The target is a matrixin family metalloprotease from an unclassified Streptomyces, possibly just one domain of it.

Target sequence: MYDDARRHAIAAWSGRGLRKIRFPEDDAARIADLEWADVNRTDGEWRNVGGAWIGLPGTDTLALNSAYVGRGKKHGNKADRRQIAAHELGHALGFCHKDPARGGPTLMAPRLRDGAANGWPTARDRRNYKALWG

Starting nanobody, numbered sequentially along the chain: EVQLVESGGGLVQAGGSLRLSCAASGFTIRTYTLTWYRQAPGKEREWVAAIDSFGIIKYADSVKGRFTISRDNSKNTVYLQMNSLKPEDTAVYYCNVIRRDYDGPDENYWGQGTQVTVSS

The predicted pose of the binder on its target:
Amino acid sequence: MYDDARRHAIAAWSGRGLRKIRFPEDDAARIADLEWADVNRTDGEWRNVGGAWIGLPGTDTLALNSAYVGRGKKHGNKADRRQIAAHELGHALGFCHKDPARGGPTLMAPRLRDGAANGWPTARDRRNYKALWG
Amino acid sequence: EVQLVESGGGLVQAGGSLRLSCAASGFTIRTYTLTWYRQAPGKEREWVAAIDSFGIIKYADSVKGRFTISRDNSKNTVYLQMNSLKPEDTAVYYCNVIRRDYDGPDENYWGQGTQVTVSS
Repeated sequence: MYDDARRHAIAAWSGRGLRKIRFPEDDAARIADLEWADVNRTDGEWRNVGGAWIGLPGTDTLALNSAYVGRGKKHGNKADRRQIAAHELGHALGFCHKDPARGGPTLMAPRLRDGAANGWPTARDRRNYKALWG
Repeated sequence: EVQLVESGGGLVQAGGSLRLSCAASGFTIRTYTLTWYRQAPGKEREWVAAIDSFGIIKYADSVKGRFTISRDNSKNTVYLQMNSLKPEDTAVYYCNVIRRDYDGPDENYWGQGTQVTVSS
């Protein structure tokens, strides 16, 4: 359902000096057993969660939650979907949440409004990528 | 101090059932993935079942349909219901959590294990 956001996330983490991790074309998870999922949940821990990284043995799943990013929802626009998807892919690459007030703008901010609204890694994210992946 | 304590193991005949518990202290399990592993004598430790903070569950193929993992955040405990037990399920069962918080190294915690022995 959210192919635009998925493709954006892969492009965001594949460009300009971000060449260490390869993503299979058309969603074939290969290196990290990466899978994309659509969910529609508001119960329990899903409350107010637009996307999630679900790291289970042998599989990383990136979920977009239609309850908050679906058509007509608060975050159901292209830009928010792109930002959320790129943020969650960042978790699958090994990045924790980062505080933008302590080190500058970052895609990995805990809240959507505090993150990189264009959905692209910032200079800080690129430095962190190089530190982790070389 | 973070601790995971497994219980509920024992000796059971093939076809029987056991329910394992993993009680956590020193942290709240609500936001973490909990994984059951097992290790049979002379074999590598292998994962069996995992449940994440959202309630998403994964089973190893060898136990799918027979084992059920669940969590009770109010009791800070994860369970493994094991049905239709086979001799090849004989192992020490371990509970595991990896704590991955804001800016810091991953913290990997294991319980001491509980023995499950399935006789034919």

All structures and effects described here come from a structural model and, though plausible, have not been verified by experiment.

## Candidate 1: position 53

The first substitution was S to R at position 53 in CDR2, where serine only grazed the target's E45. The candidate was predicted to bind better and became the reference. R53 formed a salt bridge with E45, probably because its long, positive side chain could reach the carboxylate. This apparently outweighed the binder's Y102 losing its packing against target H97 and P110.

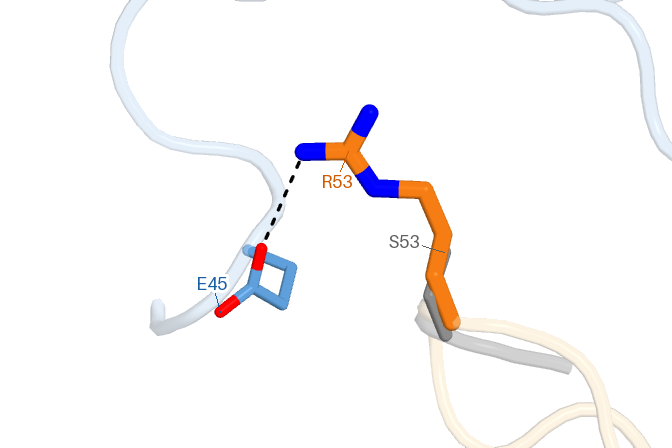
S to R at position 53 beside target E45, with the old side chain gray, the new one orange and target residues blue. Dashes in these pictures mark polar contacts in a single prediction; the text follows the consensus of the predictions, so the two can differ.

## Candidate 2: position 54

Next came F to W at position 54, whose ring lay against target E45, W46, A52 and I54. The predicted effect was strongly negative. Tryptophan reached V49 and hydrogen-bonded to the target's W53 backbone, but left I54, while binder R30 stopped packing on E45. The larger ring may have fitted the patch poorly.

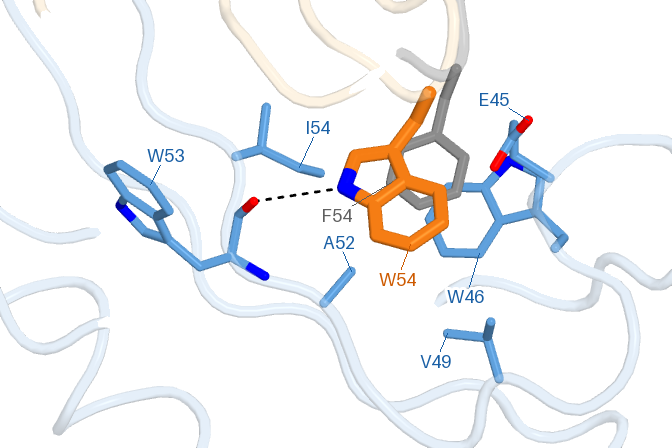
F to W at position 54 among target E45, W46, V49, A52, W53 and I54.

## Candidate 3: positions 54 and 100

This candidate combined F to L at position 54 with R to T at position 100, a CDR3 residue resting on target W53. It ranked lower. Leucine gained a backbone hydrogen bond to W46 but lost A52, threonine made no stable contact, and the salt bridge from binder R53 disappeared. Either smaller side chain could have been responsible.

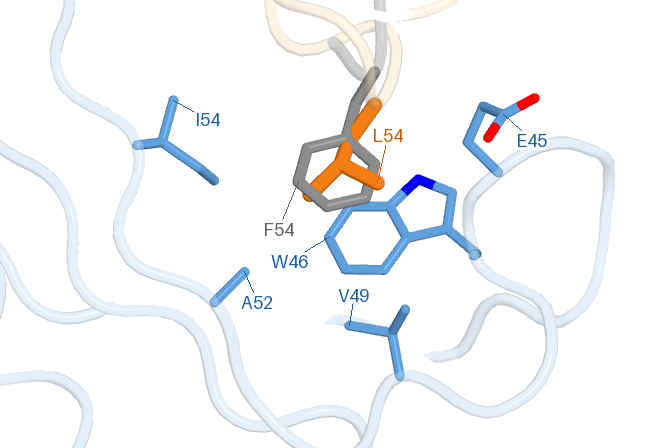
F to L at position 54 near target E45, W46, A52 and I54.

## Candidate 4: positions 53 and 56

R to E at position 53, the partner of target E45, was paired with I to W at position 56, which touched target I54. The pair underperformed in silico. Tryptophan added contact with T61, but glutamate put a negative charge beside E45. Repulsion replacing attraction was the likely cost, although neither substitution was tested alone.

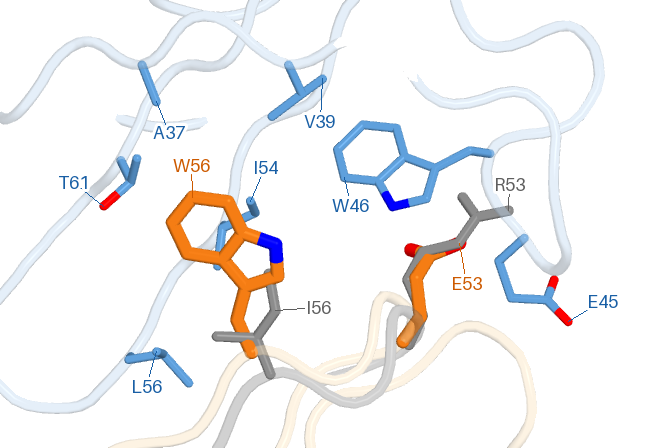
R to E at position 53 and I to W at position 56, with target V39, E45, W46, I54 and T61.

## Candidate 5: positions 52 and 102

The substitutions were D to E at position 52, which lay against target I54, and Y to K at position 102, by then only brushing target C96. Together they were predicted to be beneficial, and both entered the reference.

The longer E52 reached target L56 as well as I54, while K102 only skimmed G94 and C96. Binder R53 now packed on E45, and binder D103 settled against F95 and hydrogen-bonded to the C96 backbone. Wider CDR2 contact or a better-seated CDR3 could each explain the gain.

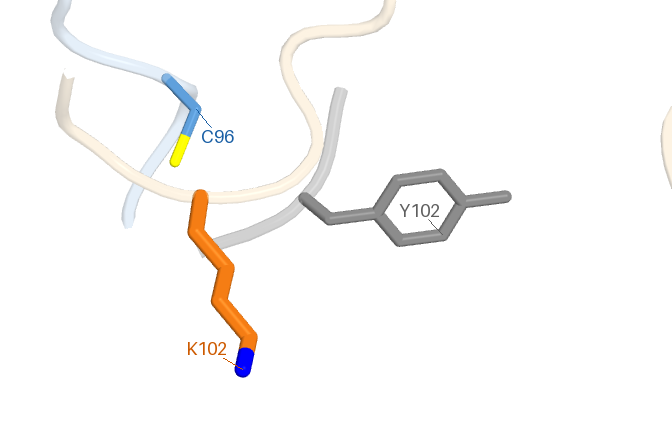
Y to K at position 102 near target C96, with the old binder overlaid on the new pose.

## Candidate 6: positions 54 and 104

F to Y at position 54, on the patch around target W46, accompanied G to Y at position 104, whose backbone hydrogen-bonded to that of target G94. Predicted binding was worse. Y54 kept the same partners, but Y104 found none. Binder D103 lost F95 and C96, although K102 gained a backbone hydrogen bond to K98. The loop may need glycine's flexibility, but the added hydroxyl at 54 could also have mattered.

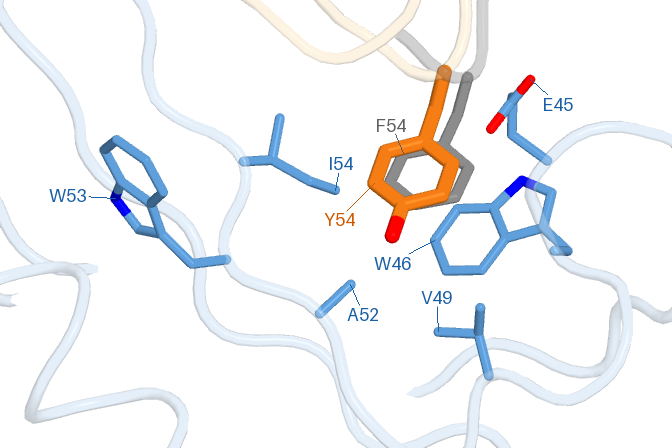
F to Y at position 54 among target E45, W46, A52 and I54.

## Candidate 7: positions 30 and 54

R to F at position 30 altered a CDR1 residue that was salt-bridged to target E45, and F to M at position 54 replaced the ring beside it. The candidate ranked below the reference. F30 made no lasting contact, and binder R53 also let go of E45. Methionine traded A52 and I54 for V49 and a backbone hydrogen bond to W46. Losing both salt bridges probably contributed.

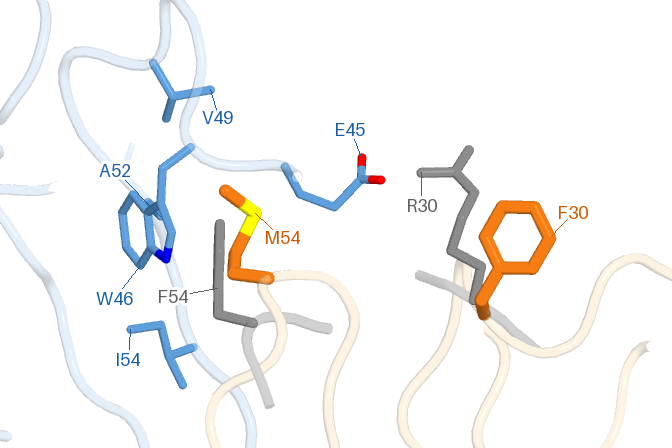
R to F at position 30 and F to M at position 54, with target E45, W46, V49, A52 and I54.

## Candidate 8: position 105

P to N at position 105 changed a residue that scarcely met target L132. It was predicted to be deleterious. Asparagine had no steady partner, and binder D103 lost F95, C96 and its salt bridge to K98. Proline's rigid ring may help hold CDR3 in shape.

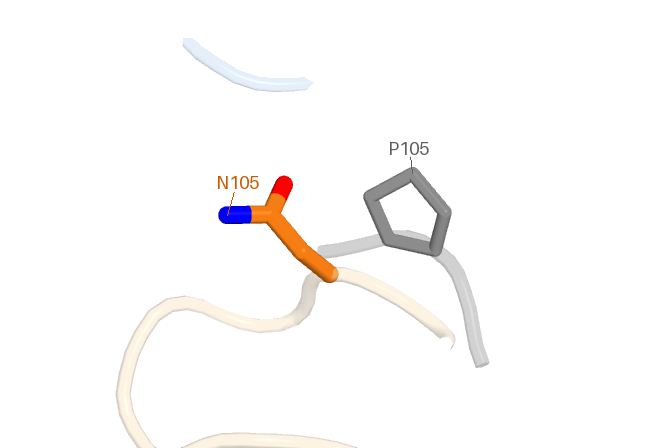
P to N at position 105, with the old binder overlaid on the new pose and no target residue near enough to draw.

## Candidate 9: positions 100 and 103

R to N at position 100 was combined with D to Q at position 103. The arginine had packed on target W53 and G94 and hydrogen-bonded to the H91 backbone, while the aspartate had engaged F95, C96 and K98. The predicted effect was negative. The pose shifted, N100 packed only on C96, Q103 made glancing contacts, and binder G104 lost its bond to G94. Arginine's reach, aspartate's charge or both seemed to anchor the loop.

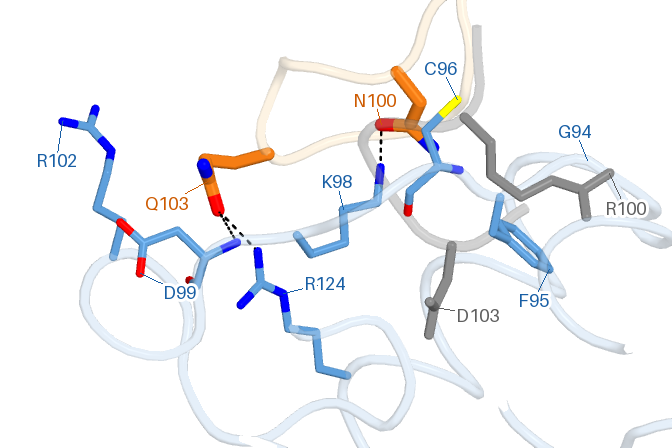
R to N at position 100 and D to Q at position 103 near target G94, F95, C96 and K98, with the old binder overlaid on the new pose.

## Candidate 10: positions 100 and 105

R to K at position 100, the contact for target W53, G94 and H91, came with P to V at position 105, near target L132. This candidate also underperformed in silico. Lysine touched G94 and C96 but missed W53 and H91, valine made no stable contact, and binder D103 lost all three partners. Positive charge may not replace arginine's flat guanidinium group, though removing proline could also explain the result.

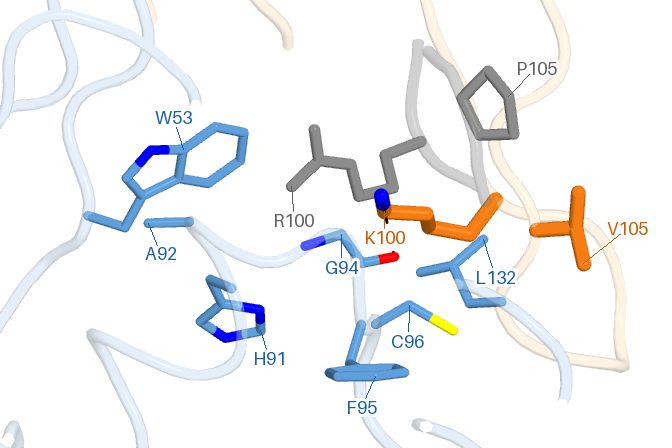
R to K at position 100 and P to V at position 105, with target W53, H91, G94, C96 and L132.

## Candidate 11: position 56

I to L at position 56 swapped the residue on target I54 for its isomer. The candidate was predicted to bind worse. Leucine still touched I54, but in CDR3, D103 lost its partners while R100 and G104 made backbone hydrogen bonds to target H97 and K98. The local contacts did not explain this distant change.

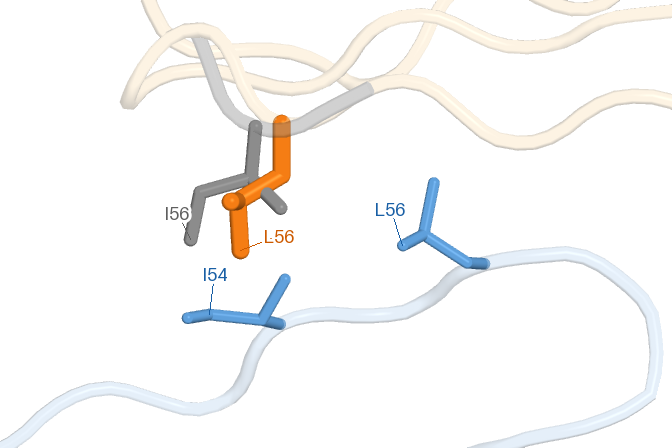
I to L at position 56 beside target I54 and L56.

## Candidate 12: positions 56 and 102

I to L at position 56, against target I54, was retried with K to Y at position 102, where lysine lightly touched G94 and C96. The combination ranked lower than the reference. Leucine kept I54 and tyrosine only brushed C96, while binder D103 lost F95 and C96 and G104 lost G94. Since leucine alone had been unfavorable in the model, tyrosine's role remained unclear.

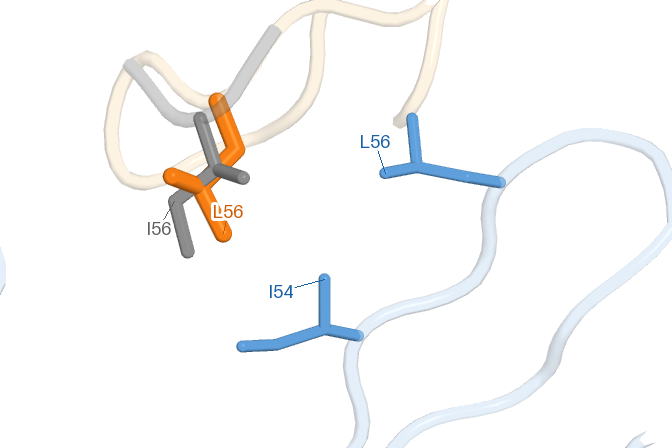
I to L at position 56 with target I54 and L56.

## Candidate 13: position 50

A to M at position 50 enlarged a residue sitting against target P57. Predicted binding was far worse, and the model could not place the nanobody reliably. There was probably too little room for methionine.

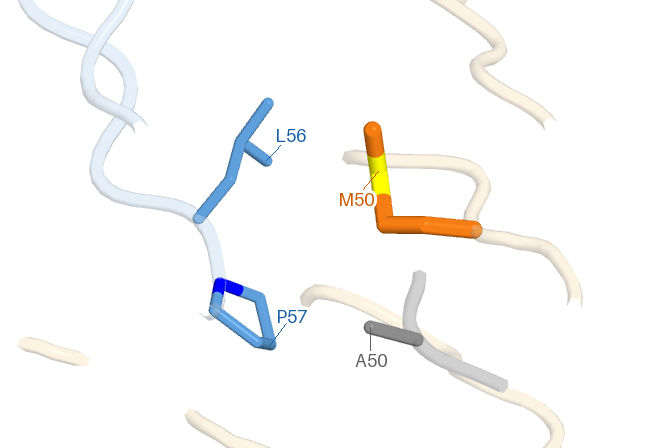
A to M at position 50 near target L56 and P57.

## Candidate 14: positions 30 and 54

R to K at position 30, salt-bridged to target E45, joined F to M at position 54, on the neighboring hydrophobic patch. The pair was predicted to be deleterious. Lysine only grazed E45, methionine kept just E45 and W46, and binder R53 lost its hold on E45, though I56 gained target L56. Retaining the charge did not preserve the salt bridges, perhaps because methionine also disturbed the site.

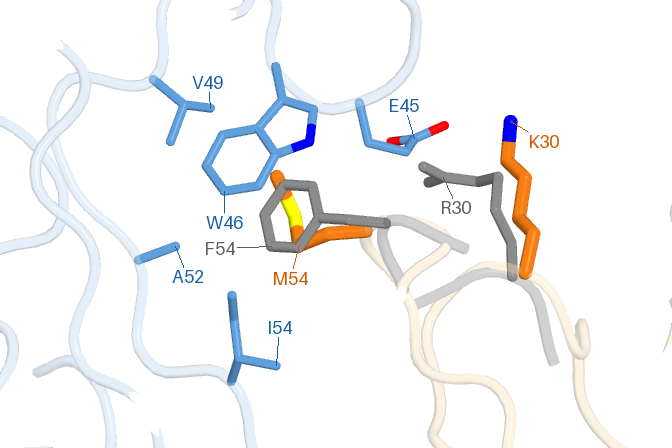
R to K at position 30 and F to M at position 54, with target E45, W46, A52 and I54.

## Candidate 15: positions 54 and 101

F to M at position 54, against target E45, W46, A52 and I54, was paired with D to R at position 101, which lay loosely beside target C96. The candidate ranked far lower, with no trustworthy pose. Earlier methionine candidates had still docked, so the charge reversal may have added to the damage.

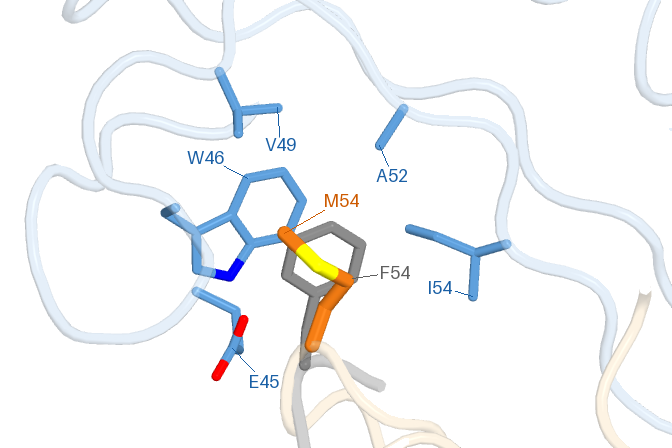
F to M at position 54 with target E45, W46, A52 and I54.

## Candidate 16: positions 55 and 56

G to E at position 55, which had no stable target contact, was combined with I to W at position 56, on target I54. The candidate outperformed the reference in silico, and both substitutions were kept. E55 found no partner, but W56 spread across V39, W46, I54 and T61. That broad packing was the likelier cause, although E55 may have helped indirectly. It also suggested that the charge reversal had been the problem in candidate 4.

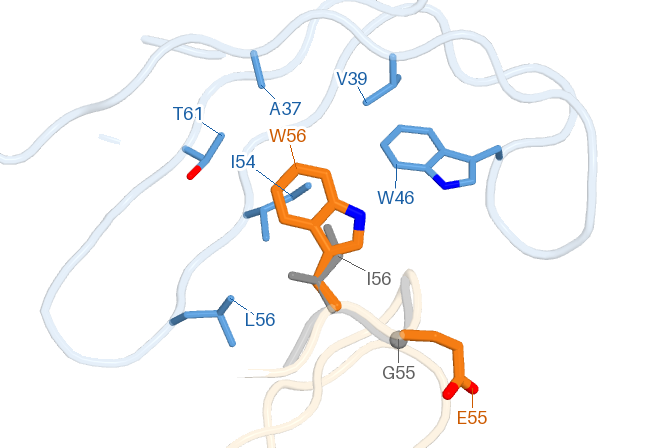
G to E at position 55 and I to W at position 56, with target V39, W46, I54 and T61.

## The resulting design

Candidate 16 was the best overall, with a confidently modelled interface and far better predicted binding than the start. It carried E52, R53, E55, W56 and K102.

Final sequence: EVQLVESGGGLVQAGGSLRLSCAASGFTIRTYTLTWYRQAPGKEREWVAAIERFEWIKYADSVKGRFTISRDNSKNTVYLQMNSLKPEDTAVYYCNVIRRDKDGPDENYWGQGTQVTVSS

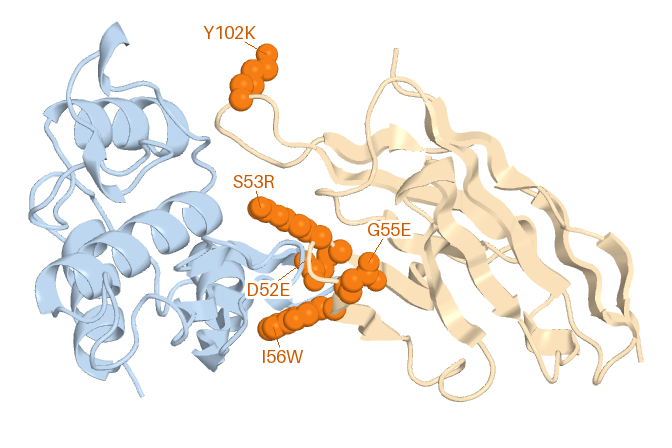
The final complex, with the target pale blue, the binder pale orange and side chains that differ from the start as orange spheres.

## What the predictions favor

The predictions favor arginines at binder positions 30 and 53 around target E45, with phenylalanine at 54 and tryptophan at 56 covering the surface around W46 and I54. Binder E52 extends this packing to L56. A small A50 sits with framework W47 against target P57, while K58 hydrogen-bonds to the P57 backbone and T59.

In CDR3, they favor R100 against target W53 and H91, an acidic D103 engaging F95, C96 and K98, and G104 and P105, which probably shape the loop.

They argue against bulk at position 50, leucine at 56, negative charge beside E45, and replacing F54 or P105. Many lower-ranked candidates also lost contacts away from the substituted residue, so a substitution is best judged across the whole interface.